Editing an antibody Fv against a Campylobacterales cupin

The target is a cupin domain-containing protein from Campylobacterales, possibly one domain of it: MNIFENLNIPKVGENFEALYEKDGILIERIISSDTPDIKEYSQPYDEWLVLLKGEATLEINHEMILLEVGDTKLIKKDTPHKVISTKKGTIWLCIHLKNR

The starting binder is an antibody Fv: VH: QVQLLESGGKLVKPGGSLRLSCAASGFKFRHLMDIWIRQAPGKGLEWISYIFNNSDYAIYADSLMGRFTISRDNAKNSLYLQMNSLRTEDTAVYYCARRPFPSPRRKTDSRNKMHWGQGTLVTVSS VL: DIVMTQSPLSLPVTPGEPASISCRSSQSLLQSYSSKLVEWYLQKPGQSPQLLIYLASKLGSGVPDRFSGSGSGTDFTLKISRVEAEDAGVYYCMQALGIRLTFGGGTKVEIK

Co-folded model of the target and the binder:
Amino acid sequence: MNIFENLNIPKVGENFEALYEKDGILIERIISSDTPDIKEYSQPYDEWLVLLKGEATLEINHEMILLEVGDTKLIKKDTPHKVISTKKGTIWLCIHLKNR
Amino acid sequence: QVQLLESGGKLVKPGGSLRLSCAASGFKFRHLMDIWIRQAPGKGLEWISYIFNNSDYAIYADSLMGRFTISRDNAKNSLYLQMNSLRTEDTAVYYCARRPFPSPRRKTDSRNKMHWGQGTLVTVSS
Amino acid sequence: DIVMTQSPLSLPVTPGEPASISCRSSQSLLQSYSSKLVEWYLQKPGQSPQLLIYLASKLGSGVPDRFSGSGSGTDFTLKISRVEAEDAGVYYCMQALGIRLTFGGGTKVEIK
């Protein structure tokens, strides 16, 4: 599996594809349009992400932050966050740490 | 040589509309916040709005109640503020400002700070 | 919105003496990506605001080293080690950490 291949770029929002899910760990590939689905998320577990292609602006814990290729972010459990803007075809790798 | 120059401030009647412009130059960063700030006579500084240069998403102060629209033209390196339904309390000097967008890559850059124009006066009066 | 509360509102100062201005945020800024995106400005009469301090503690370009900034969390301080006549004006703090930028209400520094 090559994370940069077989992309399905959505017209709006993001596509989520589970790559691995076992033992309380979920690893996803996320592919963004240029019109992100601006919804507030808050998970009861930690979430680590890296931006692999493109760029994005996040609202995390009441802050705005730009992520560029190679940038990482840990979003602690119960932290409100939204995707505010993305370049078309932005690729994220996200790891959900759902401790069991 | 970072430069910002506002224009378009003038006297308008309540209920009127006005568009402010800001010409920018000398910035080396690809990712910028473009910002409007105002100061009413004898009052403090009030943030109005910002927009990123890579997005149409804009953030506004609640006090504006949807009457103002920020926009940009990246090709002209320019920032705009469309003001509608103007009220006497909108009388102020309006400043444009610009800064690199906050990012992990710019924490220590000495240019990671706000840069201000000289202001343009808007007077809303009968 | 994060409210920035400055004190004092007015600060008469004898030339050559130290001055200190406080800015308190309504929310802790400790857990943000940029826990120190606090800036201090001086506005002299008839002029636009001039940056003094950025990142809570770093001097702006051309700013004399008698100015210093400190703080984290909810409490931020601007200090002038020896006030000079040219330091008169209104001082503002600003936070750029929240979704919306906010300024303190200002501190008028007057030279006695």

Numbering is sequential along each chain. Binder residues are marked HC (heavy chain) or LC (light chain), and unmarked residues are the target's. The structures, and every judgment of whether an edit helps, harms or preserves binding, come from computation rather than measurement.

The site centres on the target strand from Glu63 to Leu67, where Met64, Ile65 and Leu66 offer hydrophobic surface amid the acidic Glu55, Glu63, Glu68 and Asp71. CDR-H3 lies along this strand, CDR-H1 meets Glu55, CDR-H2 reaches Ile38 and Ile84, and the LC loops cover His62, Glu63 and Ile65. Each step is compared with the parent sequence, the best design up to that point.

The first step combines HC S55Y, HC S103G and LC L97Y, and the predicted verdict is destabilizing for binding. In the parent, HC Ser103 rests against Leu66, while HC Ser55 only grazes Ser85 and LC Leu97 skims His62 to Met64. The variant cannot be placed reliably, so crowding by the tyrosines and loosening by the glycine are only guesses.

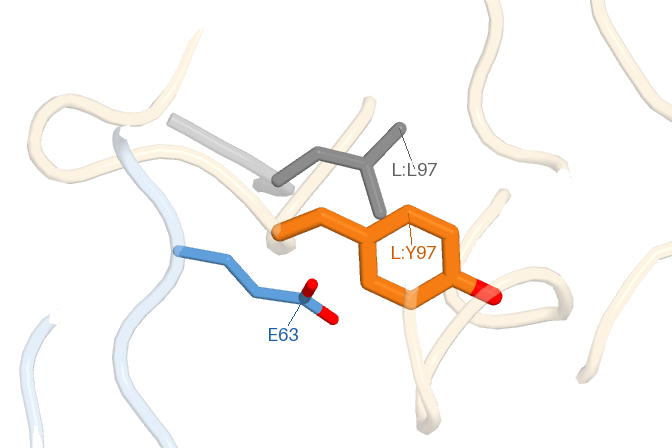
LC L97Y near Glu63, with the old side chain gray, the new one orange and target residues blue. Dashes in these pictures mark polar contacts in a single prediction; a bond that most other predictions lack is treated as absent in the text.

The variant carrying HC Y57L, R105Y and R106K is predicted to be a weaker binder than the parent sequence. HC Tyr57 ordinarily covers Ile38 and Ile84, while HC Arg105 and HC Arg106 form salt bridges with Asp71 and Glu68, respectively. Tyrosine cannot supply that charge, a plausible cost, but the new pose is uncertain and no edit can be singled out.

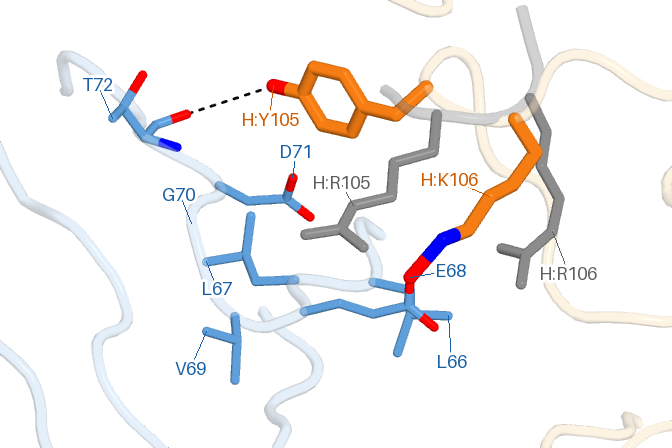
HC R105Y and R106K beside the stretch from Leu66 to Thr72.

If LC G98A is engineered in, the target is expected to find an essentially unchanged partner. LC Gly98 only brushes His62, and the added methyl group seems to matter little, though its placement is unresolved. The glycine stays.

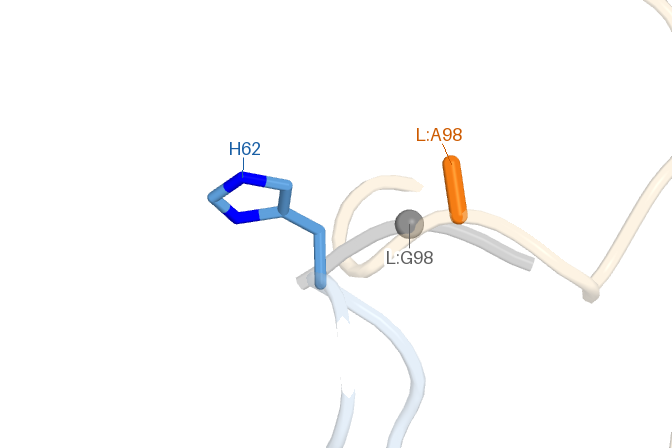
LC G98A next to His62.

If LC Y33N is made, predicted binding is poorer. The ring of LC Tyr33 lies against Ile65. The variant yields no dependable pose, but a short polar amide would presumably cover that hydrocarbon side chain less well.

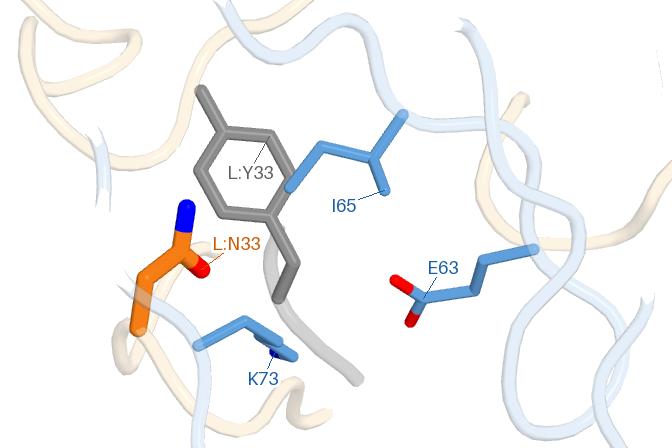
LC Y33N, laid onto the earlier design's pose, with Glu63, Ile65 and Lys73.

For HC F101W, the computed verdict is destabilizing. HC Phe101 sits in the middle of the site, touching Thr57, Met64, Ile65 and Leu66. Tryptophan is also aromatic, so its extra bulk is the natural suspect, although the model is too uncertain to show a clash.

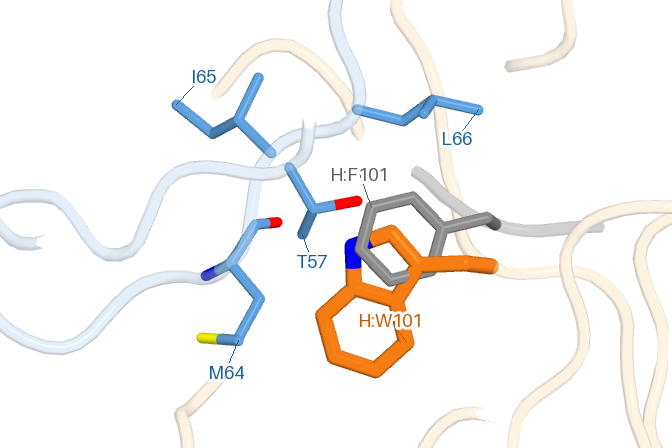
HC F101W among Thr57, Met64, Ile65 and Leu66.

The LC L97V variant is predicted to be a far stronger binder than the parent sequence, and it becomes the new parent. Leucine skimmed His62, Glu63 and Met64, and valine skims only Glu63. CDR-H3 contacts shift: HC Pro102 gains Met64 and HC Pro104 gains Leu67 and Asp71, while HC Phe101 loses Thr57, Met64 and Ile65. The smaller side chain may let the loops settle differently, but its own contacts do not explain so large a gain.

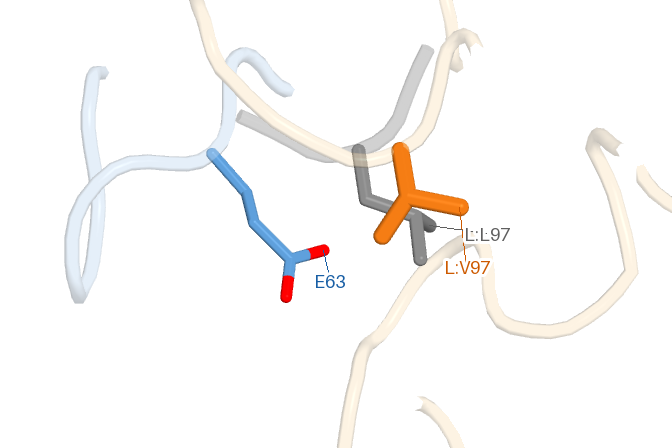
LC L97V near Glu63.

With HC R106P engineered in, the target should find a much looser partner, by the prediction. The salt bridge to Glu68 disappears, and proline makes no lasting contact. HC Pro104 also leaves Leu67, and HC Arg105 no longer leans on Glu68. Proline restricts the backbone and removes its NH, so the damage may come from reshaping CDR-H3 more than from losing charge.

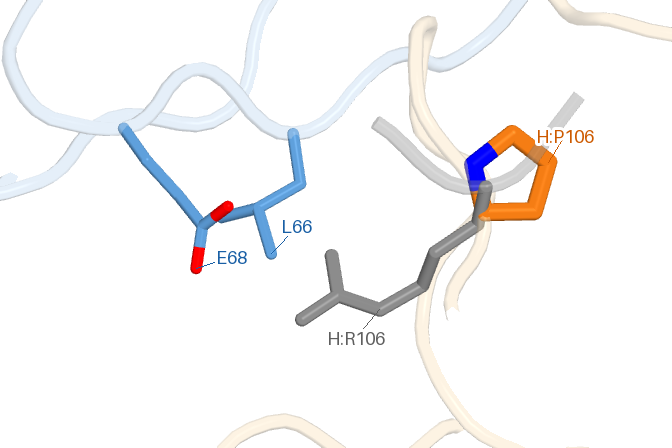
HC R106P with Leu66 and Glu68.

If HC P104R is made, modelled binding is poorer. The proline nestled against Leu67 and Asp71, whereas arginine finds no steady partner despite the nearby acids. HC Pro102 also loses Met64 and its main-chain hydrogen bond with Leu66. A long, charged side chain apparently disturbs the loop's fit along the strand.

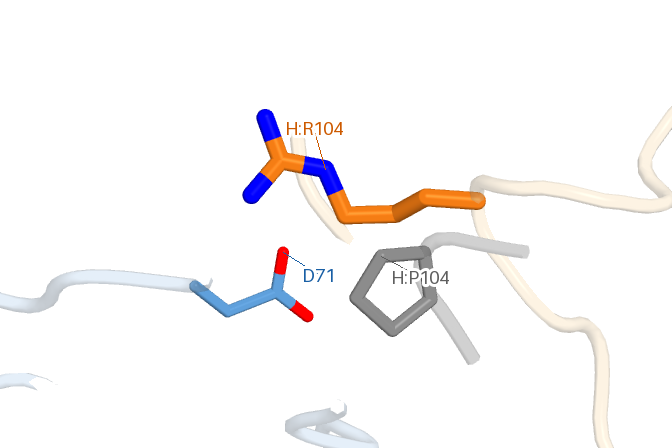
HC P104R near Asp71, with the old binder laid onto the new pose.

The next step joins HC H31N with LC Y33H and S34N, and is computed to be destabilizing. HC Asn31 keeps the hydrogen bond to Glu55 and the contact with Leu66, but lacks histidine's packing against Glu55. LC His33 retains both Ile65 and the backbone bond to Glu63. LC Asn34 trades serine's bond to Glu63 for one to the Met64 backbone. These modest changes offer no clear explanation.

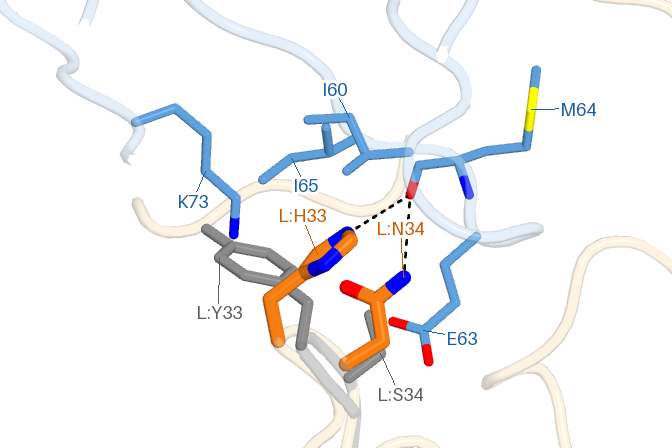
LC Y33H and S34N with Ile60, Glu63, Met64, Ile65 and Lys73.

The variant with HC Y57I, LC G98E and LC I99F is predicted to be a much weaker binder than the parent sequence. There, HC Tyr57 touches Met64 and Ile84, and LC Ile99 lies against Glu59 and His62, pairing backbones with the latter. No trustworthy pose emerges. The lost ring, the added bulk or a new carboxylate near Glu59 and Glu63 could each contribute.

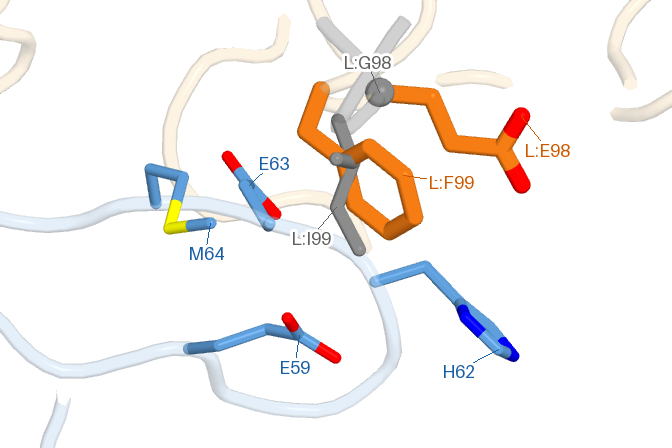
LC I99F and G98E with Glu59, His62, Glu63 and Met64.

If HC P102L, HC P104V and LC Y33F are engineered in, the target is expected to find a tighter partner, and this becomes the parent sequence. LC Phe33 keeps tyrosine's contacts with Glu63 and Ile65 and adds Ile60 and Lys73. HC Leu102 and HC Val104 touch the strand more lightly than the prolines did, but HC Phe101 regains Thr57, Met64 and Ile65. Broader hydrophobic contact may outweigh HC Arg105 losing its bond to the Val69 backbone, though credit belongs to the whole set.

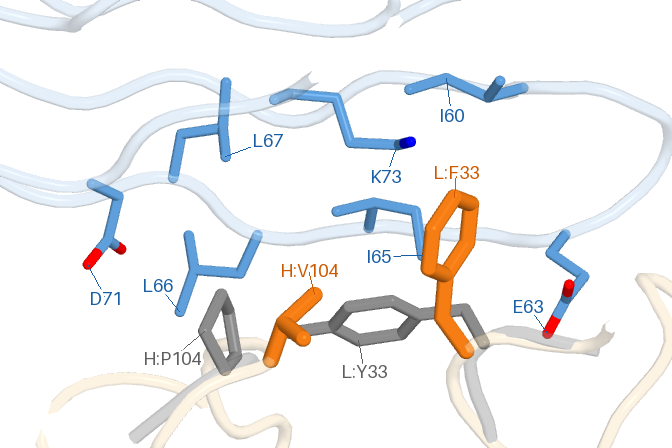
LC Y33F and HC P104V with Ile60, Glu63, Ile65 to Leu67, Asp71 and Lys73.

If HC F101I, LC S32L and LC G98K are made, predicted binding is better, and all are carried forward. HC Ile101 holds Thr57 and Met64 but gives up Ile65 and Leu66. LC Leu32 presses against Glu63, which serine only grazed. LC Lys98 extends well beyond glycine, lying along His62 and hydrogen bonding to the Asn61 backbone. HC Phe52 and HC Ser55 also engage Ile84. The gain plausibly comes from the edges of the site, but the edits are not separated.

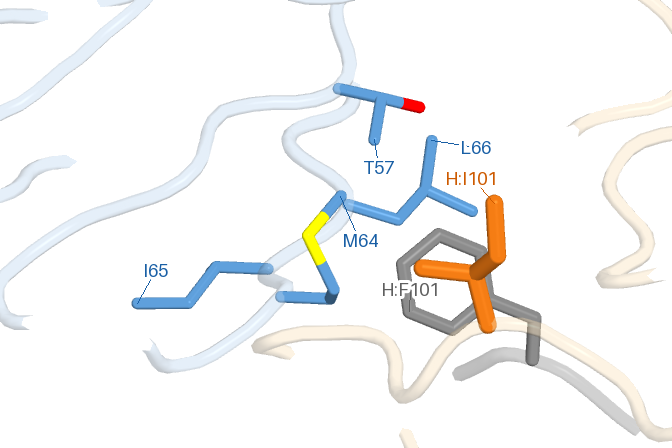
HC F101I among Thr57, Met64, Ile65 and Leu66.

For HC K28T, the computed verdict is neutral. Neither lysine nor threonine makes sustained contact from this CDR-H1 position, which probably explains the indifference. The parent sequence stands.

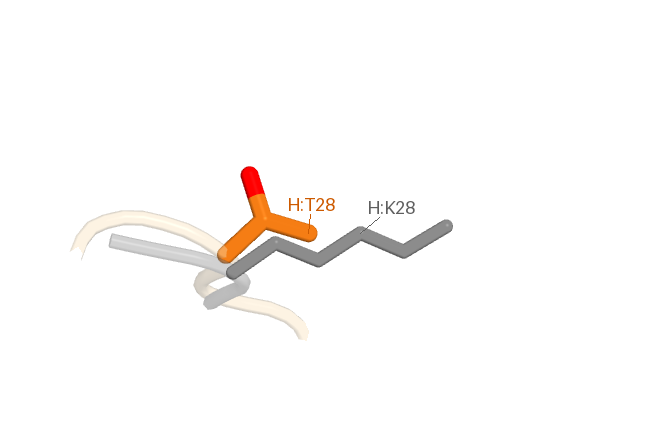
HC K28T, with no target residue close enough to be drawn.

The variant combining HC N54Q, HC R106N and LC K98Q is predicted to bind about as well as the parent sequence, and is not kept. HC Gln54, like asparagine, just brushes Ser85, and LC Gln98 reproduces lysine's contacts with Asn61 and His62. HC Asn106 drops the Glu68 salt bridge. Unless the edits offset one another, neither positive charge is essential, which fits a backbone explanation for the earlier HC R106P.

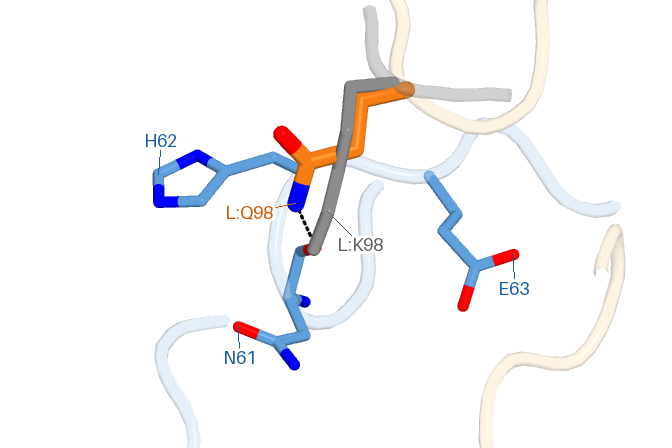
LC K98Q with Asn61, His62 and Glu63.

If HC L102H, LC V97Y and LC K98G are engineered in, the target is predicted to find a far looser partner. In the parent, HC Leu102 pairs backbones with Leu66 and LC Val97 lightly meets His62 and Glu63. The variant's position is unresolved, but glycine cannot replace the lysine side chain along His62, and tyrosine reverses the helpful shrinkage at LC 97. Either could contribute, as could the histidine.

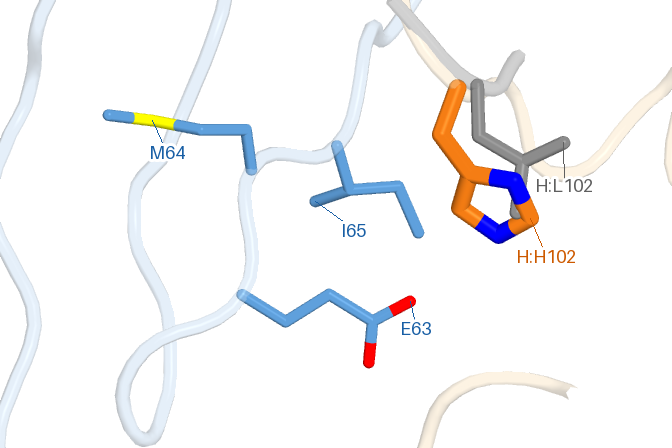
HC L102H near Glu63, Met64 and Ile65.

If HC R30F, LC F33L and LC K98L are made, modelled binding is much poorer. HC Phe30 forfeits arginine's salt bridge with Glu55 and gains nothing. LC Leu98 keeps His62 but loses the bond to Asn61, while LC Leu33 preserves the Glu63 and Ile65 contacts and adds Lys73. The lost polar interactions look the likelier cause, although HC Ile101 also slips off Met64.

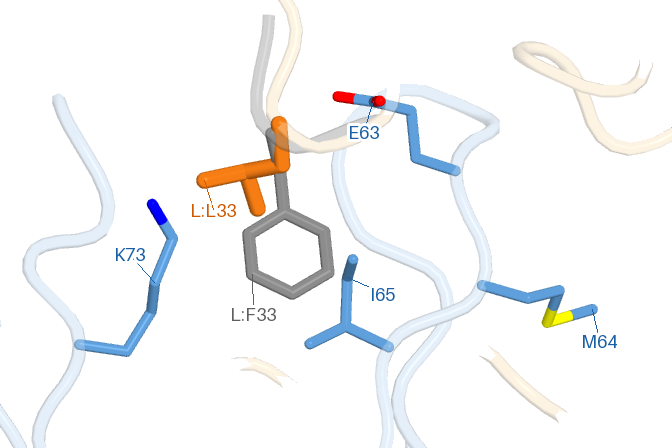
LC F33L with Glu63, Met64, Ile65 and Lys73.

The best design overall carries HC F101I, P102L and P104V with LC S32L, Y33F, L97V and G98K. It is predicted to bind far better than the start, with moderate confidence in the interface.

Its sequence is: VH: QVQLLESGGKLVKPGGSLRLSCAASGFKFRHLMDIWIRQAPGKGLEWISYIFNNSDYAIYADSLMGRFTISRDNAKNSLYLQMNSLRTEDTAVYYCARRPILSVRRKTDSRNKMHWGQGTLVTVSS VL: DIVMTQSPLSLPVTPGEPASISCRSSQSLLQLFSSKLVEWYLQKPGQSPQLLIYLASKLGSGVPDRFSGSGSGTDFTLKISRVEAEDAGVYYCMQAVKIRLTFGGGTKVEIK

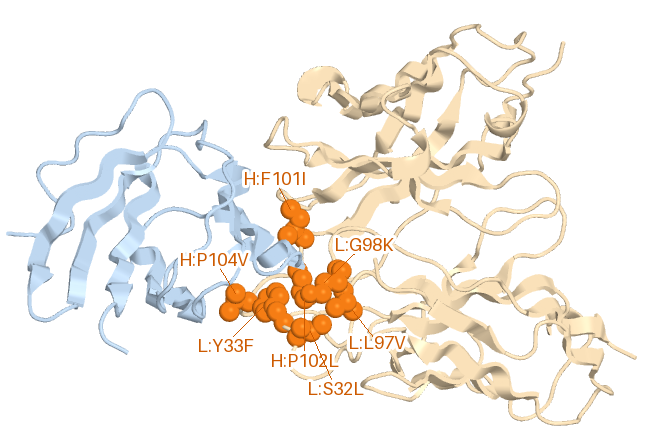
The final complex, with the target pale blue, the binder pale orange and side chains that differ from the start as orange spheres.

For this target, the predictions favor a binder that follows the exposed strand, with main-chain hydrogen bonds from HC Leu102 and HC Val104 to Leu66 and from LC Ile99 to His62. They favor moderately sized hydrophobic residues over the centre: isoleucine or phenylalanine at HC 101 by Thr57 and Met64, phenylalanine at LC 33 on Ile65, and compact valine at LC 97, the only gain traced to a single edit.

At the rim, the favored design keeps HC Arg30 and HC His31 on Glu55, HC Arg105 on Glu68 and Asp71, and the rings of HC Phe52 and HC Tyr57 on Ile84. It sets LC Leu32 against Glu63 and a long hydrogen-bond donor at LC 98, where lysine or glutamine reaches Asn61. These preferences rest on contacts and combined edits, so they are less certain. The clearest things to avoid, each predicted to weaken binding on its own, are tryptophan at HC 101, arginine at HC 104, proline at HC 106 and asparagine at LC 33.